# Shaping a minibinder against SdhE

Our target is the FAD assembly factor SdhE, from Gammaproteobacteria.

Here is the target sequence: MKDPANHDFFEHPEKLRWACRRGMLELDVLLGNFLSEAYPELAREDKKRFVALLNCSDPELFAWLMGSATPEDSDLARITEIIHSHALSRF

And here is our starting minibinder: SVRGLAERALEILRELLRYKKYHLRFLFLRRGVRQLVRAEGDRERARRVFEEIDYMYERAYAVIEGDGRREVARRLRALYEVIVRLYEAVAQ

Here is the predicted structure of the unmutated complex.
Amino acid sequence: MKDPANHDFFEHPEKLRWACRRGMLELDVLLGNFLSEAYPELAREDKKRFVALLNCSDPELFAWLMGSATPEDSDLARITEIIHSHALSRF
Amino acid sequence: SVRGLAERALEILRELLRYKKYHLRFLFLRRGVRQLVRAEGDRERARRVFEEIDYMYERAYAVIEGDGRREVARRLRALYEVIVRLYEAVAQ
């Protein structure tokens, strides 16, 4: 049985794009680029991790993606590292 | 000149980029400097780009100052002062 949150994003892909728009320049650029450039090629489990990450708060996302903080949750830590590595390859 | 000011900003950014903890923040600022140069002669674009740089600067400064990294914060402020001059030159 699919996770209801994951099913909603698969049924409504516009919601995934909307969830990536956080209203903070750095997050919008990082998440938007990742969604268009890397997300389609992610393994299904990593796609689920990305969706779960988008449910976290803007301060958490900013601290993890832009700062030195690492999520305690291992699934969130994995996907934030993937996003961070993608951002570095992009610059 | 625009070129001279951009070169100064990029030189400071080269030093700042040595601090891996803040790496992406400084890469975003470098992107902003390059965008500002590209906005030369386009006053409205230059203004929008500068507003984004200012917003990124304020967040980066707050974090770096909160971490107690005074030398890094001083260099970041010096970068910002050069960027202000660059903006003034670009928006002529």

Every structure and outcome we discuss is a computed prediction, with no experiment to confirm it.

## Around the target's Leu25 and Phe91

In round one we change the binder's Glu52 to Arg and Met56 to Leu, both in helix 3. This form is predicted to perform worse than the start, which remains our reference, meaning the best design so far. Both original side chains rest on the target's Leu25, and the methionine also reaches its Glu26. The variant has no reliable pose, and we cannot divide the blame.

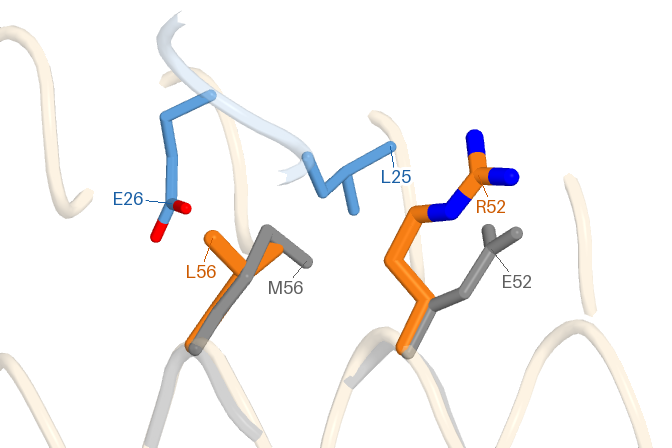
Glu52 to Arg and Met56 to Leu are laid onto the earlier pose, with old side chains gray, new ones orange, and the target's Leu25 and Glu26 blue. Here and below, any dashes link polar atoms that lie close in one sampled model; the text goes by what most predictions agree on, which may be fewer bonds.

Round two takes the binder's Leu24 to Met and Met56 to Arg. For predicted binding, that is a step backward. Leu24, in helix 2, sits against a largely hydrophobic patch of the target: Met66, His84, Ala87, Leu88 and Phe91. Methionine keeps that character, while arginine brings a charge beside the target's Leu25. Without a trustworthy pose, either could be responsible.

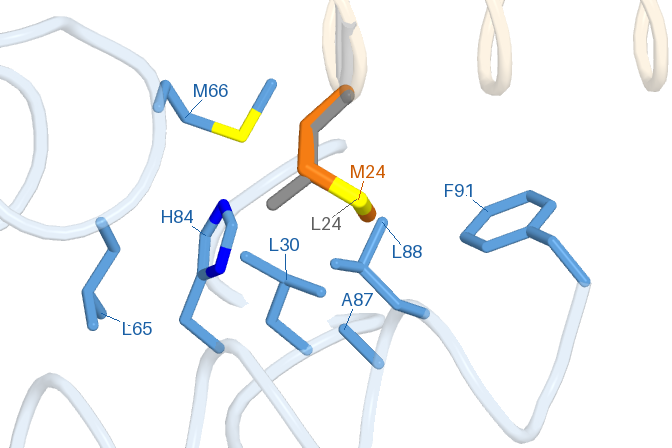
Leu24 to Met is overlaid on the earlier pose near target residues Met66, His84 and Phe91.

Round three pairs Leu24 to Tyr with Met56 to Arg. The computed verdict is that binding is destabilized. Tyrosine may be too bulky for the patch, but the pose is uncertain, and the arginine shared with the last round could explain both losses.

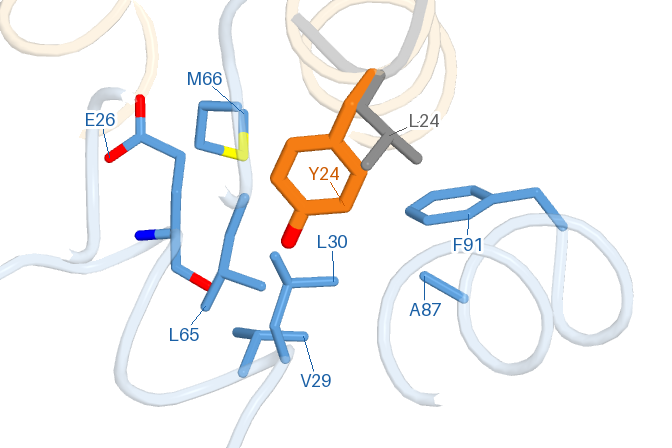
Leu24 to Tyr is overlaid on the earlier pose near target residues Leu30, Met66 and Phe91.

In round four, the binder's Arg30 to Ser is predicted to do worse than the reference. This helix 2 arginine only grazes the target's Phe91, yet with serine the binder cannot be placed confidently. So faint a contact does not explain the loss.

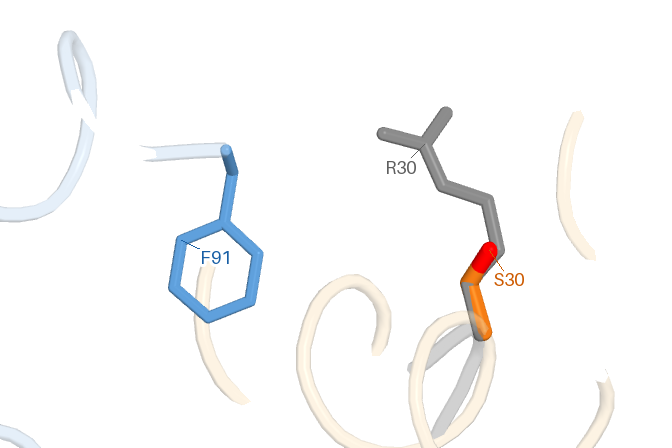
Arg30 to Ser is laid onto the earlier pose beside the target's Phe91.

Round five combines Leu27 to Met with Glu52 to Arg, a setback for modelled binding. The binder's Leu27, in helix 2, leans on the target's Phe91, and Glu52 on the target's Leu25. Both contacts are altered at once, and no dependable pose emerges to tell them apart.

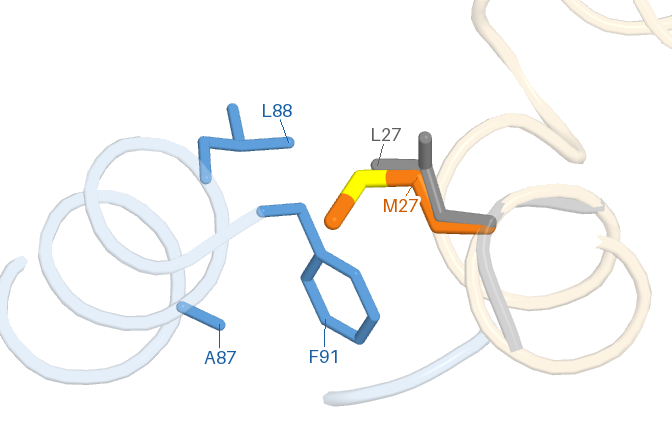
Leu27 to Met is laid onto the earlier pose beside the target's Ala87, Leu88 and Phe91.

Round six, Tyr55 to Arg in binder helix 3, is predicted to destabilize binding. The tyrosine merely brushes the target's Met24, and the variant's placement is uncertain, so the contacts offer little explanation.

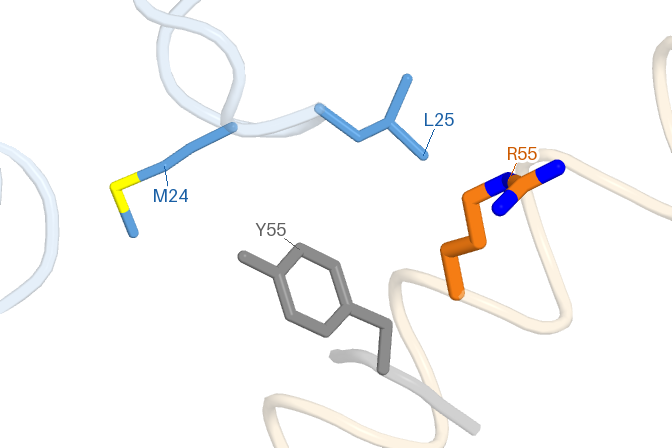
Tyr55 to Arg appears with the target's Met24 and Leu25.

## Helix 2 and the patch around the target's Met66 and Leu88

Round seven changes the binder's His23 to Glu, and this form is predicted to perform far better than the reference. Histidine hardly reaches the target's Leu88, whereas glutamate settles against it. That is a small change for so large a gain, so the negative charge may contribute too. We carry Glu23 forward.

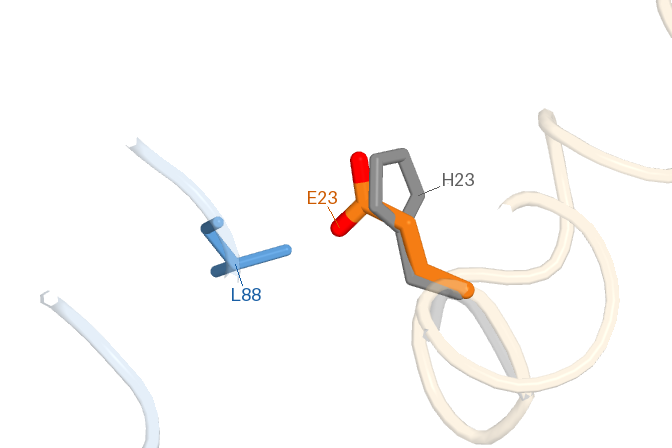
His23 to Glu appears beside the target's Leu88.

Round eight takes Leu24 to Met and Phe28 to Met, a large improvement in predicted binding. At binder position 24, methionine keeps the target's Leu30, Met66, His84 and Ala87, trading Leu88 and Phe91 for Leu65. At position 28, methionine keeps the target's Glu26, Val29, Met66 and Phe91 but loses Leu30.

The neighbours adjust as well. The binder's Leu27 spreads onto the target's Ala87 and Leu88, and its Arg30 hydrogen bonds to the Leu88 backbone. Meanwhile, binder Glu23 leaves Leu88, and binder Arg25 lets go of the target's Met66 and Ser68. Both substitutions enter the reference, though this round cannot credit either alone.

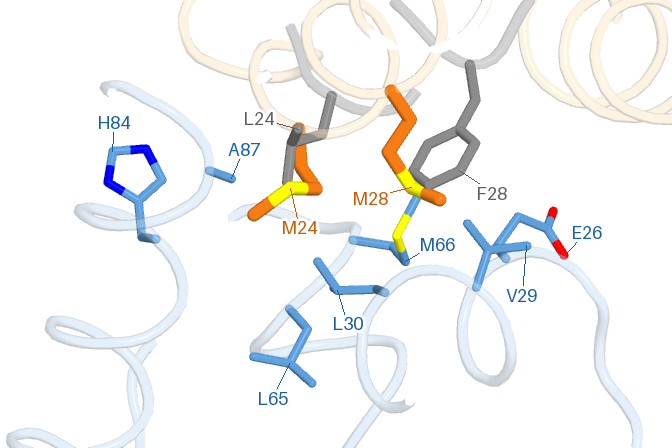
Leu24 to Met and Phe28 to Met appear among target residues Val29, Leu30, Leu65 and Met66.

Round nine returns the binder's Met24 to Leu, and the prediction is strongly destabilizing. Leucine holds the target's Leu65 and His84 but loses Leu30, Met66 and Ala87. A new contact between binder Arg31 and target Val29 does not compensate. This isolates the methionine, whose longer, unbranched side chain probably fits the patch more closely.

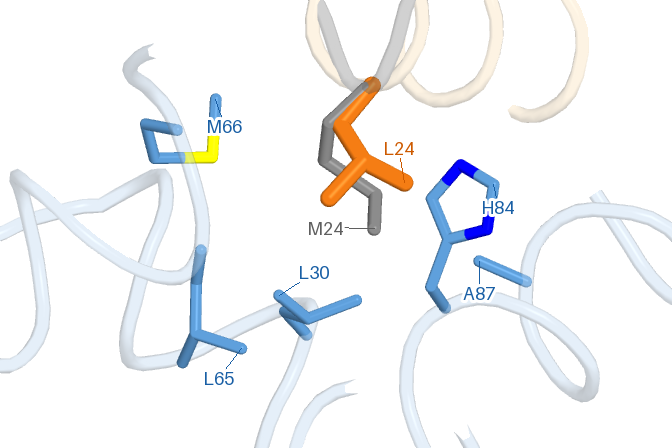
Met24 to Leu appears with the target's Leu30, Leu65, Met66, His84 and Ala87.

## The flanks of the patch and the target's C terminus

In round ten we change Arg31 to Lys and Arg34 to Gly in binder helix 2. The pair is predicted to fare far worse than the reference. Both arginines lie against the target's Phe91, and Arg34 hydrogen bonds to its backbone. The variant has no convincing pose. Glycine removes a side chain and may loosen the helix, although lysine could share the blame.

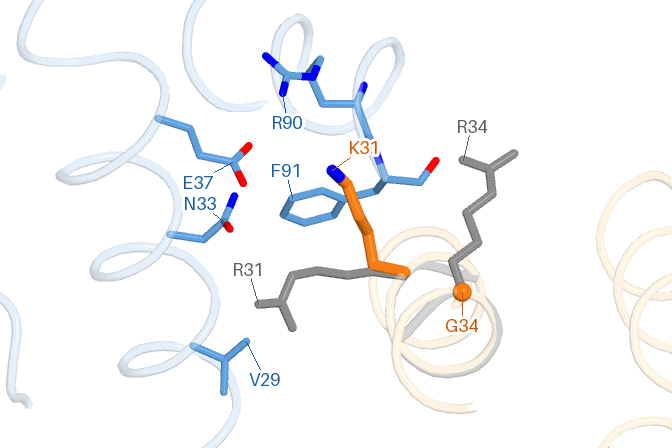
Arg31 to Lys and Arg34 to Gly are overlaid on the earlier pose near target residues Val29, Arg90 and Phe91.

Round eleven, Arg25 to Leu with Leu27 to Glu, is a long step backward in computed binding. The binder's Arg25 rests on the target's Phe62, while Leu27 covers the target's Ala87, Leu88 and Phe91. A charge on that nonpolar surface is plausibly costly, but the pose is unreliable and neither substitution is tested alone.

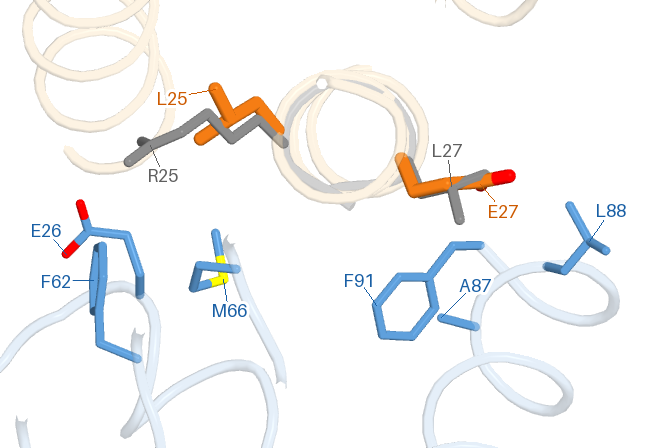
Arg25 to Leu and Leu27 to Glu are overlaid on the earlier pose near target residues Phe62, Leu88 and Phe91.

Round twelve changes the binder's Tyr55 to Glu, and the computed verdict is a major loss of binding. In this reference the ring lies on the target's Leu25; with glutamate, no clear pose emerges. Since arginine also loses here, the position seems to prefer an uncharged, perhaps aromatic, side chain.

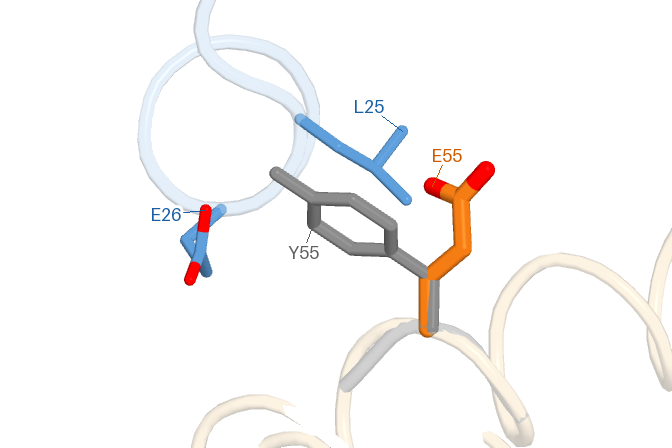
Tyr55 to Glu is laid onto the earlier pose beside the target's Leu25 and Glu26.

Round thirteen takes Arg30 to Phe and Arg34 to Phe, a form expected to perform far worse. Both binder arginines touch the target's Phe91 and hydrogen bond to its backbone, and Arg30 also bonds to the backbone of target Leu88. Phenyl rings cannot make those bonds, which may be why the placement becomes uncertain.

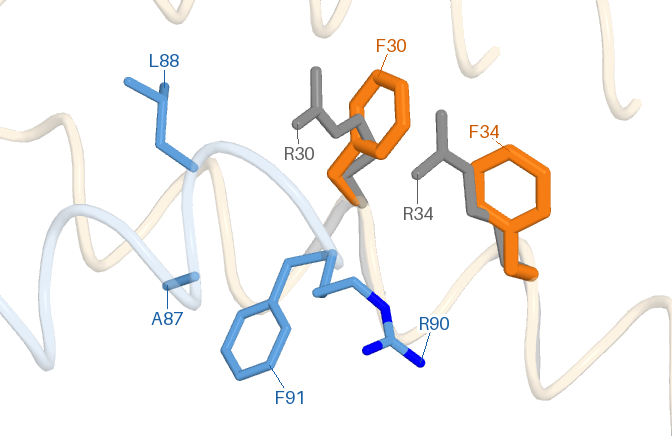
Arg30 to Phe and Arg34 to Phe are laid onto the earlier pose near target residues Leu88 and Phe91.

Round fourteen shortens the binder's Glu23 to Asp, neither a gain nor a loss in predicted binding. Both acids hydrogen bond to the target's His84, and aspartate also nestles against it. Elsewhere, contacts are traded: binder Met56 gains the target's Leu25 and Glu26, for example, while binder Met24 loses the target's Leu65. The acidic group seems to matter more than its reach. We keep Glu23.

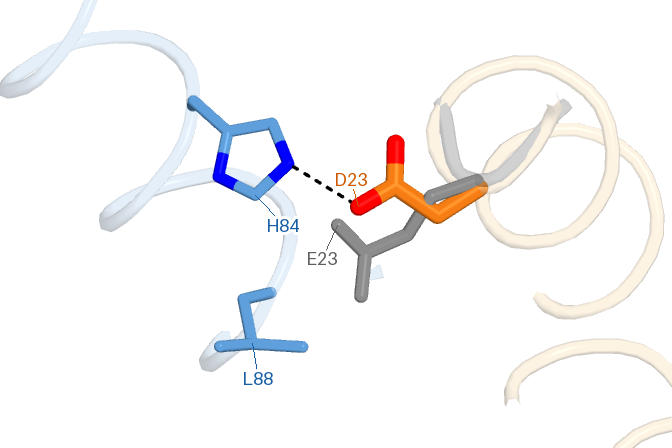
Glu23 to Asp appears with the target's His84 and Leu88.

## Facing the target's Phe62 and Leu30

Round fifteen, the binder's Arg25 to Lys, comes out as strongly destabilizing in the prediction. Arginine lies against the target's Phe62, and lysine yields no dependable pose. Positive charge alone is apparently not enough; arginine's flat end may suit the aromatic ring better.

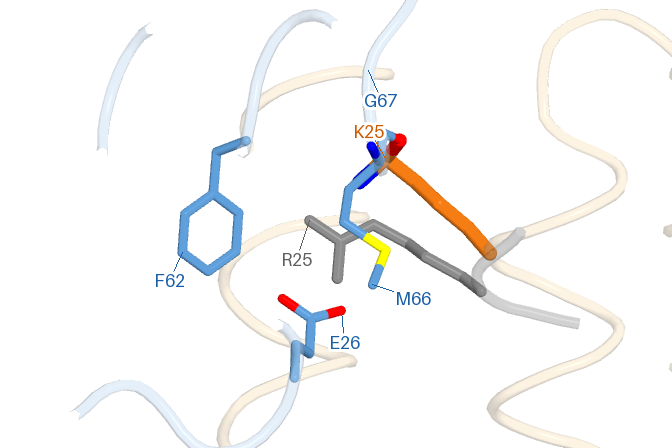
Arg25 to Lys appears near target residues Glu26, Phe62 and Met66.

Round sixteen changes Arg25 to His and Met28 to Phe, and this form is predicted to outperform the reference. The binder's histidine, also flat, keeps the target's Phe62 and adds Met66. Phenylalanine retains the contacts at position 28 and adds the target's Leu25 and Leu30. Nearby, binder Met24 trades the target's Leu65 for Leu88 and Phe91, binder Leu27 leaves the target's Ala87 and Leu88, and binder Met56 meets the target's Leu25. We carry both substitutions forward.

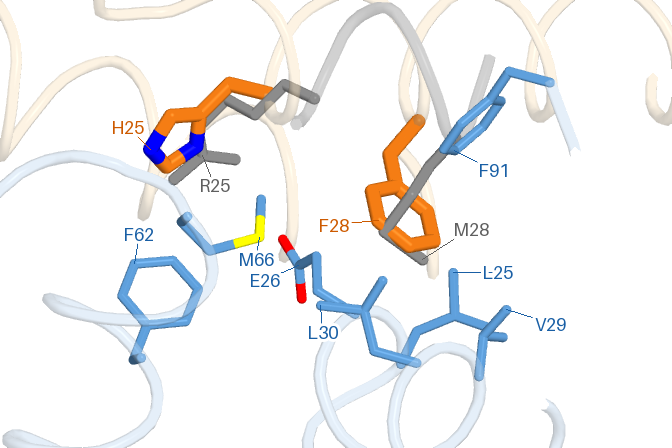
Arg25 to His and Met28 to Phe appear among target residues Leu25, Leu30, Phe62 and Met66.

Round seventeen takes Phe28 to Met alone, a step backward for modelled binding. The position loses the target's Leu25 and Leu30. Despite some gains nearby, binder His25 also slips off target Phe62, and binder Met24 off target Leu88 and Phe91. The broad ring probably fills this space better, which suggests that round eight owes its gain to position 24.

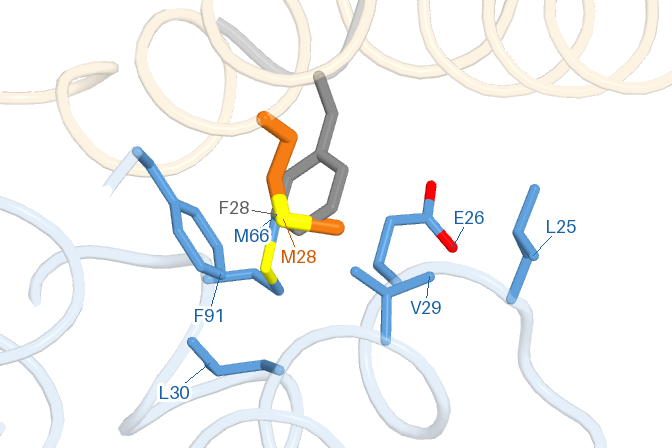
Phe28 to Met appears among target residues Leu25, Val29, Leu30 and Met66.

## Binder positions 27 and 52

Round eighteen pairs Leu27 to Tyr with Glu52 to Ile, and binding is predicted to be severely destabilized. In the reference, these binder residues touch the target's Phe91 and Leu25, respectively. The variant cannot be placed reliably. Tyrosine may crowd its site, or losing glutamate may be enough.

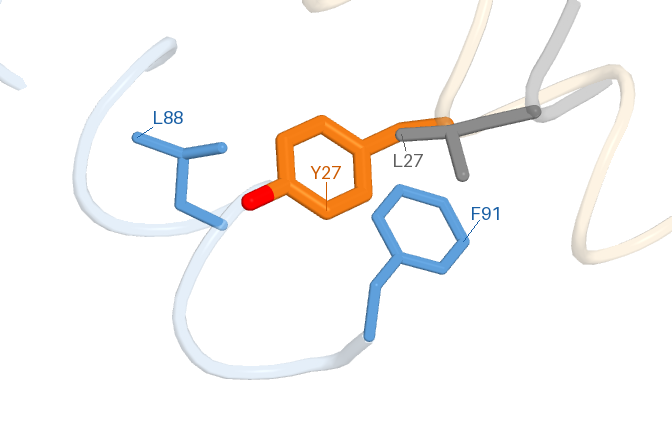
Leu27 to Tyr appears beside the target's Leu88 and Phe91.

Round nineteen changes only the binder's Glu52 to Leu, and this form is predicted to perform far worse. Leucine might seem a natural partner for the target's Leu25, yet no trustworthy pose remains. Glutamate evidently supplies something that this contact does not explain.

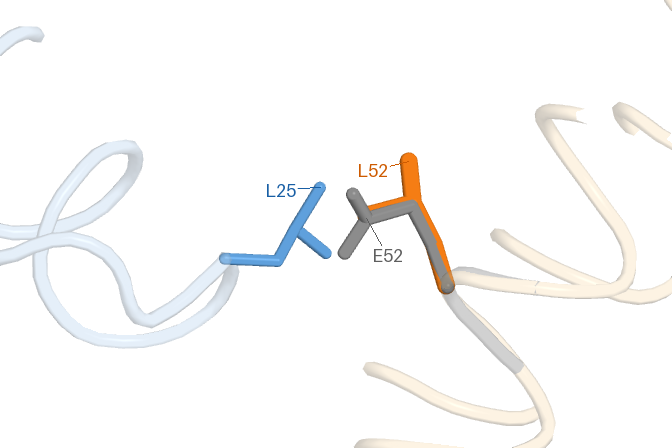
Glu52 to Leu is laid onto the earlier pose beside the target's Leu25.

## The whole interface

Our best design comes from round sixteen and carries His23 to Glu, Leu24 to Met and Arg25 to His. It is predicted to bind far better than the start, with a confidently modelled interface.

Here is its sequence: SVRGLAERALEILRELLRYKKYEMHFLFLRRGVRQLVRAEGDRERARRVFEEIDYMYERAYAVIEGDGRREVARRLRALYEVIVRLYEAVAQ

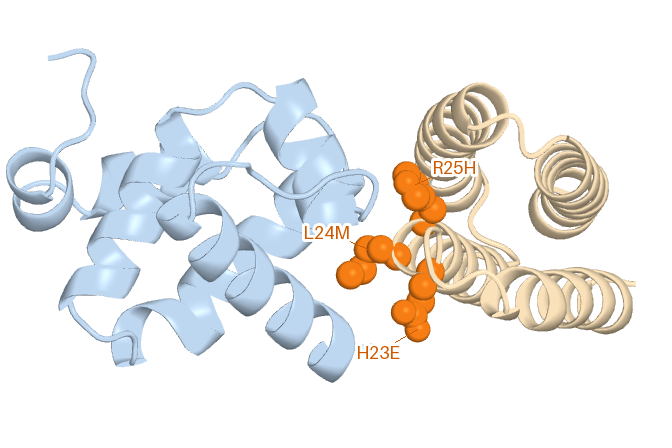
The whole complex shows the target in pale blue and the binder in pale orange, with side chains that differ from the start as orange spheres.

So what does SdhE want from a binder? On helix 2, the predictions favor a flexible methionine at 24 and a phenylalanine at 28, together covering the hydrophobic surface around the target's Met66 and Phe91, with leucine at 27 alongside. They favor an acid at 23 and, apparently, a flat side chain at 25 against the target's Phe62, though histidine is never compared with arginine on its own.

On helix 3, they favor keeping Glu52 and Tyr55. The binder's Met56 rests on the target's Leu25 and Glu26, and its Arg59 forms a salt bridge with that glutamate, but Met56 changes only in pairs and Arg59 goes untested.

The predictions argue against lysine at 25, leucine at 52, a charge at 55, and stripping away the arginines that face the target's C terminus. In these models, a hydrophobic centre does best with its polar border intact.